# Fitting an antibody to a Nocardia DUF4351 domain

How do you cover a surface that is both charged and oily? On this DUF4351 domain-containing protein from Nocardia, helices bearing lysines and arginines sit beside hydrophobic side chains and a short loop. A binder has to bury the nonpolar parts without stranding the charges or the backbone's polar groups.

The target sequence: MTGADRLRAEGRVEGRVEGRAEGRVEGEAKVLIRQITRKFGIPSAQVADTVRSAGTAQLELWADRILTATTLDEIFAP

The starting antibody Fv: VH: QVQLVQSGAEVKKPGSSVKVSCKASGGNLSMLMVSWVRQAPGQGLEWMGGINQNFDEINYAQKFQGRVTITADESTSTAYMELSSLRSEDTAVYYCARVQEGTLGLAFWGQGTLVTVSS VL: DIVMTQSPDSLAVSLGERATINCKSSQSLFNEFVEDEALAWYQQKPGQPPKLLIYWASNRASGVPDRFSGSGSGTDFTLTISSLQAEDVAVYYCQQNVDTPSTFGQGTKVEIK

Structure prediction before any mutation:
């Protein structure tokens, strides 16, 4: 295997790992948006964008809160 | 058992305004997502507008834009609809209705308020 | 605004027979967030407020008998009463909740033949 072949193989593996991480975050955001929609109605563009731009830690915190929240403010509170 | 109780029937002159109240009682029901629907005698249902306080949204059907105001007071679990510049064709039963969580469907309805507009 | 058109305007069906009501929308009722159709059906008897029967096109509301079912997607929807009972004589309405303003169909009156 040449050095060029090794670099191509490494690039493909790195691309798959990054794709899975991005897919996981997008999946978590999609699930949370669906839950918000079912519980509180069709969200504003601002709320949808807020969820889509959040990281995993934030999404998981909000996902825990929505289980018991009665208002949207309870979910997004600092 | 959730109930939506509306204010009583009203007789109004053309050009005046009416304000109908809708109070939730019984159970633990918020008034954050309320619609107002009217029905003229012998006619179908007509959506006038609604409020979703979860997203600070108030929306009106274009036909009523500029004449209708919808508000809610969560501290008293009461929603209001005010219709101004009344005409004879505004004679109808006015309903408040609340969405059931998870459905977007209007599962809880008030008893209706008859508003009669006559000269 | 999304126009909701019901057919027929009135329907006479024998007791125990199947009643079918159609509702067509001028635009798709698909909501991307839930991946489902924001279409509801209501029953209204004289002197009463409407009663929710079906939400999200095919889900029966609490307490609604199994003989009521909803189906359809996109722009074409159906309410079916599999075996009409005397208490099912009413006017039936479809409603879209995908876009503001929300809109109702004109109604379909169901009677006993």
């Amino acid at each position: 295997m040449t050095g060029a072949d090794r670099l191509r193989a490494e690039g493909r593996v790195e691309g798959r790992v990054e794709g899975r991480a991005e897919g996981r975050v997008e999946g978590e955001a999609k699930v949370l948006i669906r839950q918000i929609t079912r519980k509180f109605g069709i969200p504003s563009a601002q709320v949808a964008d807020t969820v889509r731009s959040a990281g995993t830690a934030q999404l998981e915190l909000w996902a825990d809160r929505i289980l018991t929240a009665t208002t949207l403010d309870e979910i997004f509170a600092p | 058992q959730v109930q939506l109780v509306q204010s009583g029937a009203e007789v109004k002159k053309p050009g005046s305004s009416v304000k109908v109240s809708c109070k939730a009682s019984g159970g633990n029901l918020s008034m954050l997502m309320v619609s107002w629907v009217r029905q003229a005698p012998g006619q179908g249902l007509e959506w006038m507008g609604g409020i979703n306080q979860n997203f600070d949204e108030i929306n009106y059907a274009q036909k009523f834009q500029g004449r209708v105001t919808i508000t809610a007071d969560e501290s008293t679990s009461t929603a209001y609809m005010e219709l101004s510049s009344l005409r004879s064709e505004d004679t109808a039963v006015y309903y408040c209705a609340r969405v059931q969580e998870g459905t977007l469907g209007l599962a809880f309805w008030g008893q209706g308020t008859l508003v009669t507009v006559s000269s | 605004d999304i126009v909701m058109t019901q057919s027929p305007d009135s329907l006479a069906v024998s007791l125990g027979e199947r009643a079918t009501i159609n509702c067509k929308s001028s635009q798709s009722l698909f909501n991307e967030f839930v991946e489902d159709e924001a279409l509801a059906w209501y029953q209204q008897k004289p002197g009463q407020p409407p009663k929710l029967l079906i939400y999200w096109a095919s889900n029966r509301a609490s307490g609604v008998p199994d003989r009521f079912s909803g189906s359809g997607s996109g722009t074409d929807f159906t309410l079916t009463i599999s075996s009409l009972q005397a208490e099912d004589v009413a006017v039936y309405y479809c409603q879209q909740n995908v876009d503001t303003p929300s809109t109702f169909g004109q109604g379909t009156k169901v009677e006993i033949k």

Every structure and effect described here comes from computation, not measurement. Antibody residues are marked HC (heavy chain) or LC (light chain), unmarked residues are the target's, and numbering is sequential along each chain. Each mutant is compared with the baseline, the best design so far.

## 1. LC D36→E

LC D36, in CDR-L1, has no steady target contact. What does one more methylene do?

Result: Predicted binding is improved, and this mutant becomes the baseline. LC E36 forms a salt bridge with R38, probably because the longer side chain brings the same charge within reach.

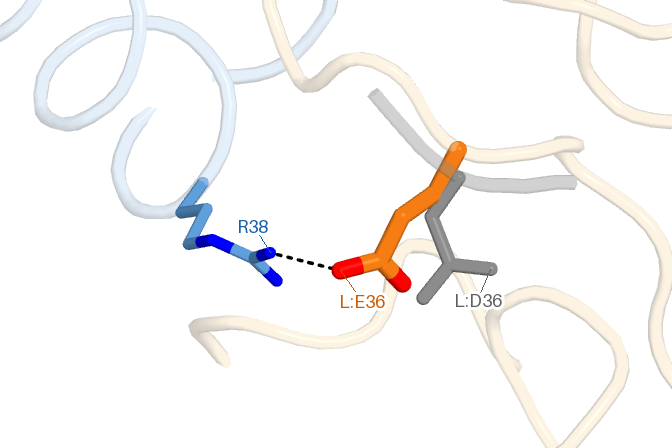
LC D36→E beside target R38, with the old side chain gray, the new one orange and the target blue. Only one of the repeated predictions is pictured each time, with dashes for its possible hydrogen bonds; the description keeps to bonds found in a majority of the models.

## 2. HC M33→V + HC G102→D + LC E35→Y

HC M33 rests on F40, HC G102 shares a backbone hydrogen bond with R38, and LC E35 forms a salt bridge with K30. What happens when all three change?

Result: The predicted effect is negative. HC D102 keeps the backbone bond, but HC V33 only grazes F40, and LC Y35 lies against K30 with no charge to pair. Either loss could be responsible.

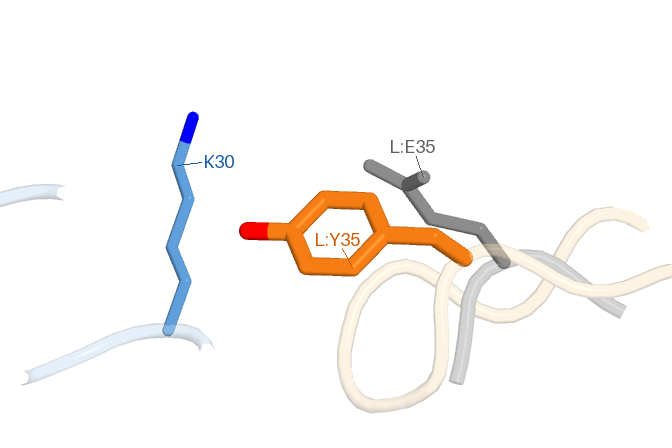
LC E35→Y with target K30.

## 3. HC N54→D

HC N54, in CDR-H2, touches F40 and hydrogen-bonds to its backbone. Can an acid stand in for the amide?

Result: Predicted binding is sharply reduced, and the complex cannot be placed with confidence. Asparagine can donate a hydrogen bond to a backbone carbonyl, whereas aspartate cannot and would probably be repelled.

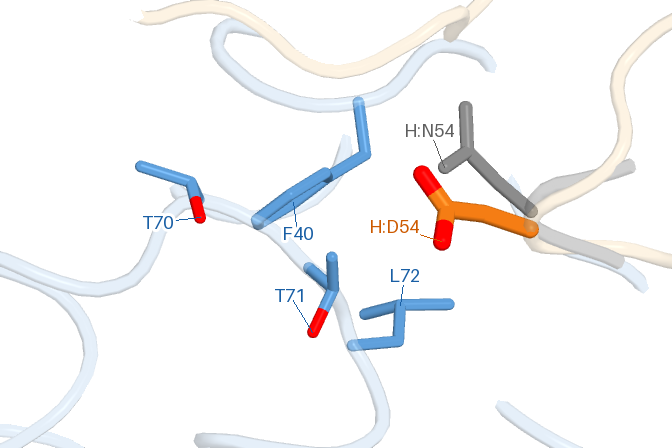
HC N54→D with target F40, T70, T71 and L72.

## 4. HC T103→E

HC T103, in CDR-H3, just brushes R38. How does a negative charge fare here?

Result: Predicted binding is reduced. HC E103 finds no steady partner, so being near an arginine is apparently not enough.

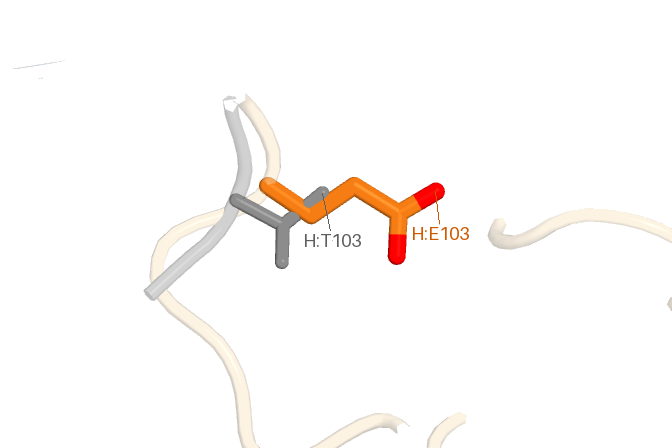
HC T103→E, with no target residue close enough to draw.

## 5. LC N31→L

LC N31, in CDR-L1, makes glancing contact with T37 and I42. Does a hydrophobic side chain make a difference?

Result: Predicted binding is essentially unchanged, so the baseline stays. LC L31 settles against I42 and LC V34 picks up R34, but the added packing brings no clear benefit.

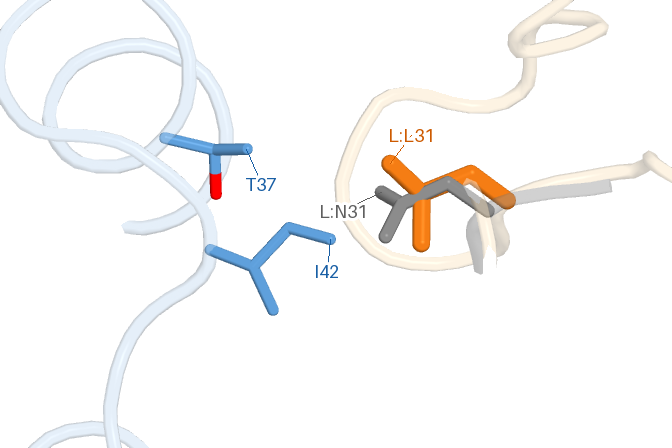
LC N31→L with target T37 and I42.

## 6. LC F33→Y + LC T100→N

LC F33, in CDR-L1, lies on a patch formed by I33, T37, I42, P43 and A48. LC T100, in CDR-L3, has no steady contact. What comes of making both more polar?

Result: The predicted effect is positive, and both mutations join the baseline. LC Y33 covers the same patch except A48, while LC N100 stays off the target. HC E101 gains a salt bridge with K39, and HC L104 reaches G41. The interface may have settled more snugly, though neither mutation can be credited alone.

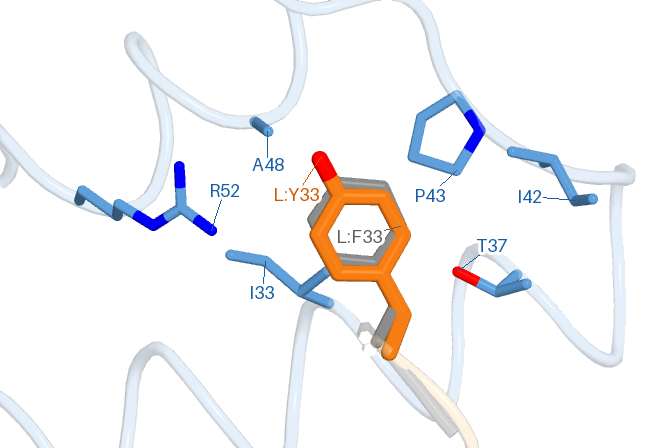
LC F33→Y with target I33, T37, I42, P43, A48 and R52.

## 7. LC Y33→H

LC Y33 now contacts I33, T37, I42 and P43. Will a different ring serve?

Result: The predicted effect is strongly negative. LC H33 loses I42, as does LC N31, and HC L104 leaves G41. Histidine is probably too small and polar to cover this patch.

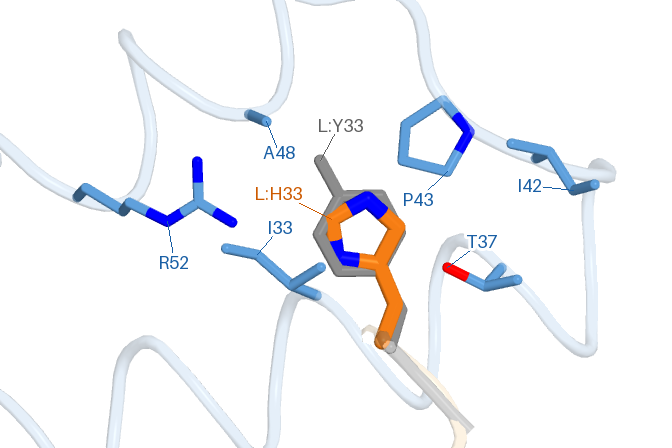
LC Y33→H with target I33, T37, I42 and P43.

## 8. HC M31→Y + HC E57→Y

HC M31, in CDR-H1, has no steady contact, and HC E57, in CDR-H2, skims S44. What do two tyrosines do at these edges?

Result: Predicted binding is greatly reduced. HC Y31 finds no partner. HC Y57 hydrogen-bonds to the I42 backbone and HC N54 to that of F40, but three contacts vanish: HC E101 with K39, HC L104 with G41, and LC N31 with I42. The added bulk may shift the pose.

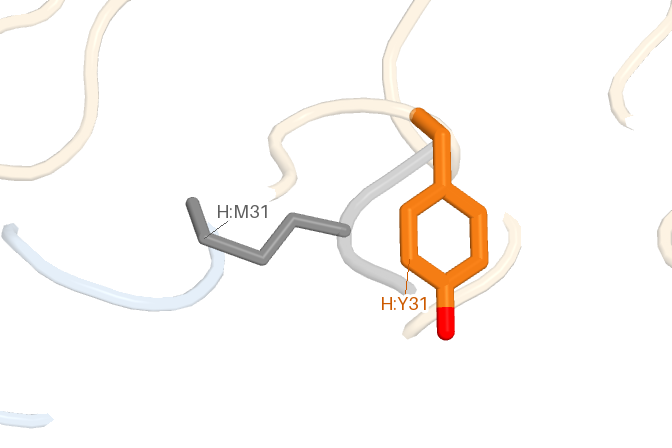
HC M31→Y, with the old binder laid onto the new pose and no target residue close enough to draw.

## 9. HC L32→G

HC L32, in CDR-H1, makes no steady target contact. Does removing its side chain matter?

Result: Predicted binding is improved, giving a new baseline. The glycine makes no contact either, but HC M33 moves from F40 to G41, HC N54 bonds to the F40 backbone, and LC E32 pairs with R52. HC F55 loses V47, and HC E101 its salt bridge with K39. The benefit seems indirect, perhaps from a loop freer to adjust.

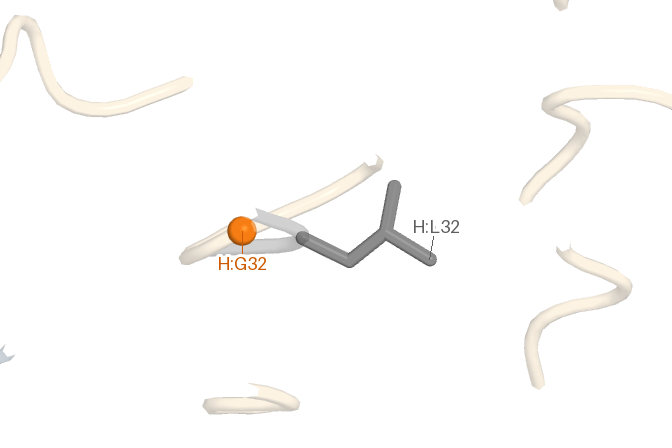
HC L32→G, with the old binder laid onto the new pose and no target residue close enough to draw.

## 10. LC Y33→L

In this baseline, LC Y33 touches I33, P43 and A48. Can an aliphatic side chain do the same job?

Result: The predicted effect is large and negative. LC L33 misses A48. Despite gains elsewhere, including a salt bridge from LC E35 to R34, LC N31 loses I42, LC E32 loses R52 and HC F55 loses I36. Leucine is oily but probably lacks the ring's breadth.

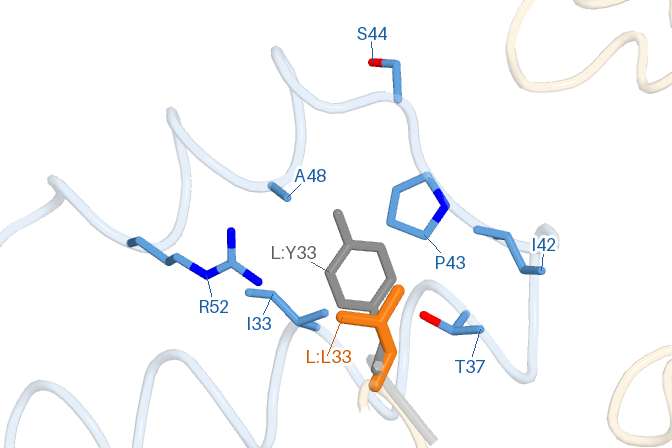
LC Y33→L with target I33, P43, A48 and R52.

## 11. HC L104→A

HC L104, in CDR-H3, presses against I42. What happens when it is trimmed to a methyl group?

Result: Predicted binding is greatly reduced. HC A104 has no steady contact, and LC N31 also comes away from I42. Burying that isoleucine appears to be central to the interface.

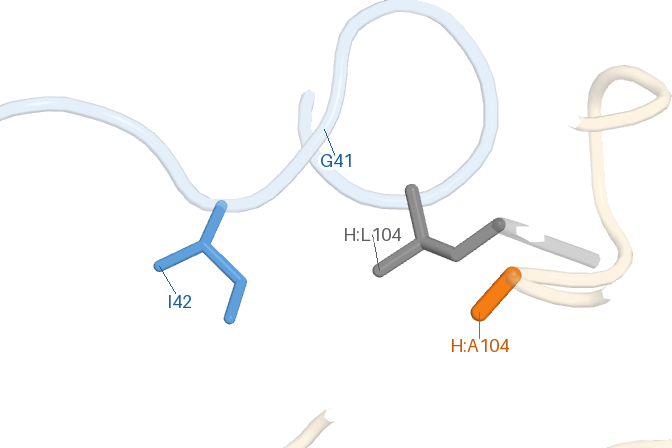
HC L104→A with target G41 and I42.

## 12. LC W56→F

LC W56, in CDR-L2, sits at the fringe of R38. How does a smaller aromatic compare?

Result: The predicted effect is negative. LC F56 packs against R38, HC G102 gains a hydrogen bond to it, and HC M33 regains F40, while HC F55 loses I36. These contacts do not readily explain the drop.

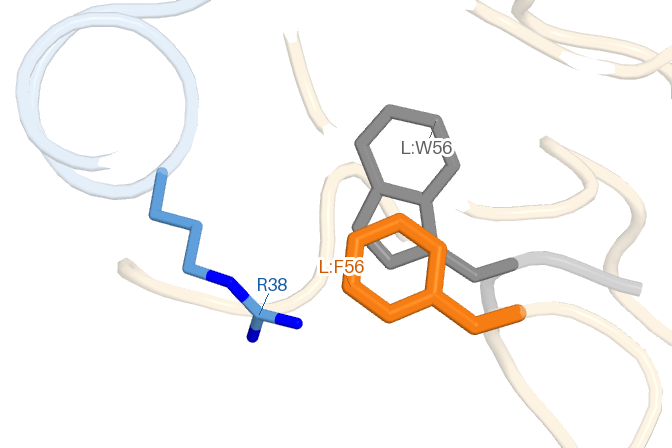
LC W56→F with target R38.

## 13. HC N54→L + LC N31→R

HC N54 touches F40, hydrogen-bonds to its backbone, and has a backbone-to-backbone bond with L72. LC N31 rests on I42. What follows from replacing both amides?

Result: Predicted binding is severely reduced, with no reliable pose. Leucine's side chain cannot hydrogen-bond, and arginine brings positive charge toward a basic surface. Either could be the cause.

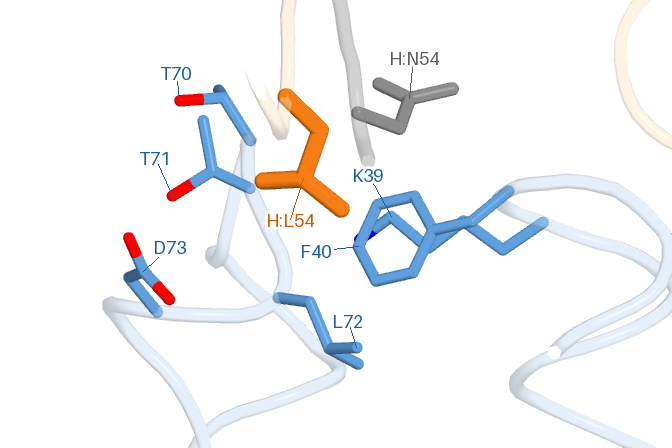
HC N54→L, laid onto the earlier pose, with target K39, F40, T70, T71 and L72.

## 14. HC F55→L + LC N31→Q + LC D99→T

HC F55, in CDR-H2, spans I36, F40, G41, I42, P43 and L72. LC N31 touches I42, and LC D99, in CDR-L3, has no steady contact. How do these three mutations combine?

Result: The predicted effect is positive, and all three enter the baseline. HC L55 keeps only F40, G41 and L72, LC Q31 still meets I42, and LC T99 stays clear. HC M33 returns to F40, HC N54 switches its hydrogen bond from the F40 backbone to that of T70, and LC E32 loses R52. CDR-H2 may be seated better, but the individual contributions cannot be separated.

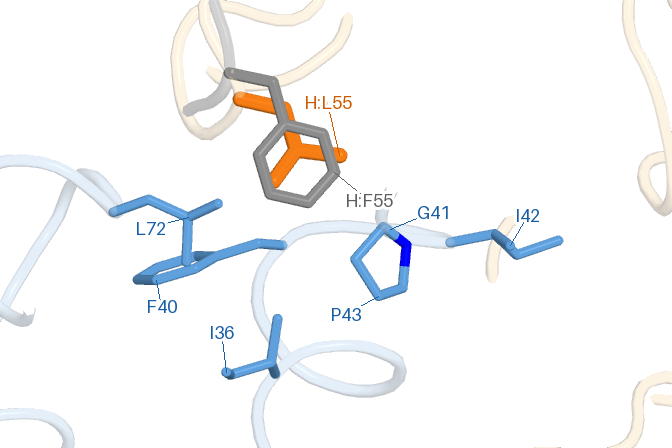
HC F55→L with target I36, F40, G41, I42, P43 and L72.

## 15. LC Y33→R

LC Y33 now covers I33, T37, I42, P43 and A48. What about a long, charged side chain?

Result: The predicted effect is strongly negative, and no trustworthy pose emerges. Arginine probably suits neither the largely nonpolar patch nor nearby K30, R34 and R52.

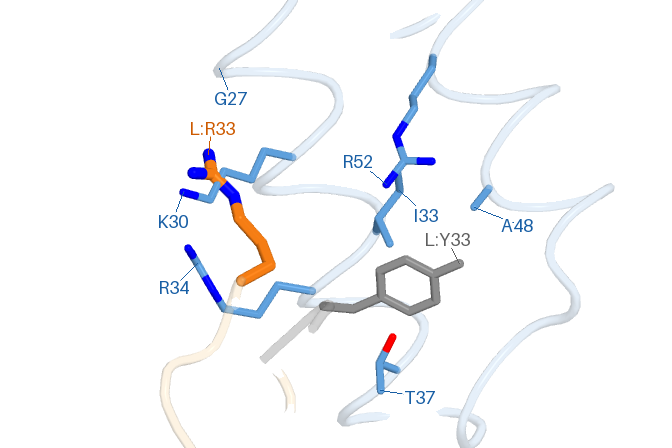
LC Y33→R, laid onto the earlier pose, with target K30, I33, R34, T37, A48 and R52.

## 16. LC Y33→L

LC Y33 still covers that patch, and the baseline has changed since mutant 10. How does leucine fare in this setting?

Result: Predicted binding is reduced, though less steeply than before. LC L33 holds I33, T37 and P43 but misses I42 and A48, again suggesting too little reach.

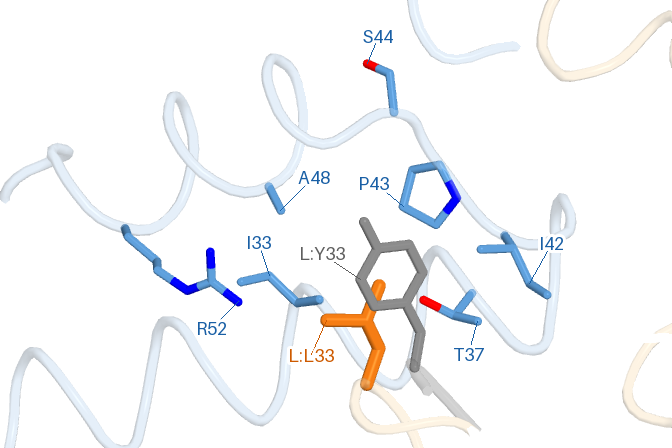
LC Y33→L with target I33, T37, I42, P43 and A48.

## 17. LC V34→Q

LC V34, in CDR-L1, nestles against R34, T37 and R38. Does a polar side chain suit these polar neighbours?

Result: Predicted binding is sharply reduced. LC Q34 hydrogen-bonds to T37 and R38, and HC G102 gains a bond to R38. But LC Y33 leaves T37, I42 and P43 for K30 and R52. The new bonds probably do not repay the displacement of that ring.

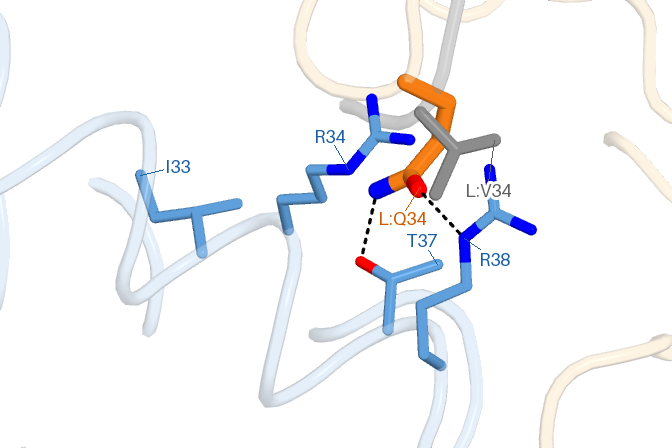
LC V34→Q with target I33, R34, T37 and R38.

## 18. HC L55→Y

HC L55 contacts F40, G41 and L72. What does an aromatic ring do here now?

Result: Predicted binding is about unchanged, and the baseline stands. HC Y55 adds I42, P43 and a hydrogen bond to the G41 backbone. HC N54 trades its T70 and L72 bonds for one to the F40 backbone, and HC M33 loses F40. Gains and losses seem to cancel.

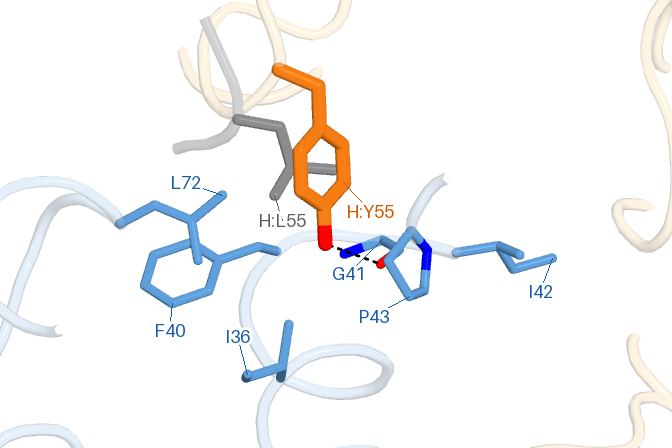
HC L55→Y with target F40, G41, I42, P43 and L72.

## What this target wants

The best design is mutant 14, which carries HC L32→G + HC F55→L + LC N31→Q + LC F33→Y + LC D36→E + LC D99→T + LC T100→N. Its interface is modelled with confidence, and predicted binding is greatly improved over the start.

The final sequence: VH: QVQLVQSGAEVKKPGSSVKVSCKASGGNLSMGMVSWVRQAPGQGLEWMGGINQNLDEINYAQKFQGRVTITADESTSTAYMELSSLRSEDTAVYYCARVQEGTLGLAFWGQGTLVTVSS VL: DIVMTQSPDSLAVSLGERATINCKSSQSLFQEYVEEEALAWYQQKPGQPPKLLIYWASNRASGVPDRFSGSGSGTDFTLTISSLQAEDVAVYYCQQNVTNPSTFGQGTKVEIK

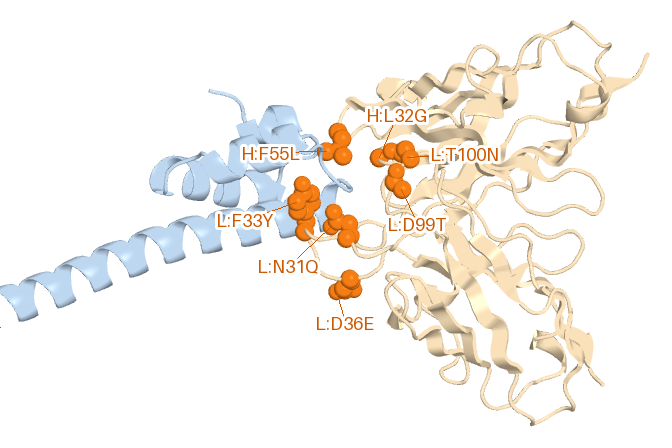
The final complex, with the target pale blue, the binder pale orange and the mutated side chains as orange spheres.

The predictions favor hydrophobic cover around I42. That means a broad ring such as tyrosine at LC 33, spanning I33, T37, I42, P43 and A48, and a substantial nonpolar side chain such as leucine at HC 104. Compact valine at LC 34 appears to let the ring stay in place.

Around F40, they favor asparagine at HC 54, a neutral amide that can bond to the target's backbone. Leucine and tyrosine serve about equally at HC 55. The best design also keeps HC M33 against F40 and HC N52 bonded to its backbone, with glycine favored over leucine at HC 32.

On the basic helix, they favor acids that actually reach a partner: LC E36 for R38 and, less certainly, LC E35 for K30.

The predictions argue against histidine, leucine or arginine at LC 33, aspartate at HC 54, alanine at HC 104, glutamate at HC 103 and phenylalanine at LC 56. They also warn against new hydrogen bonds that come at the expense of the packing on I42.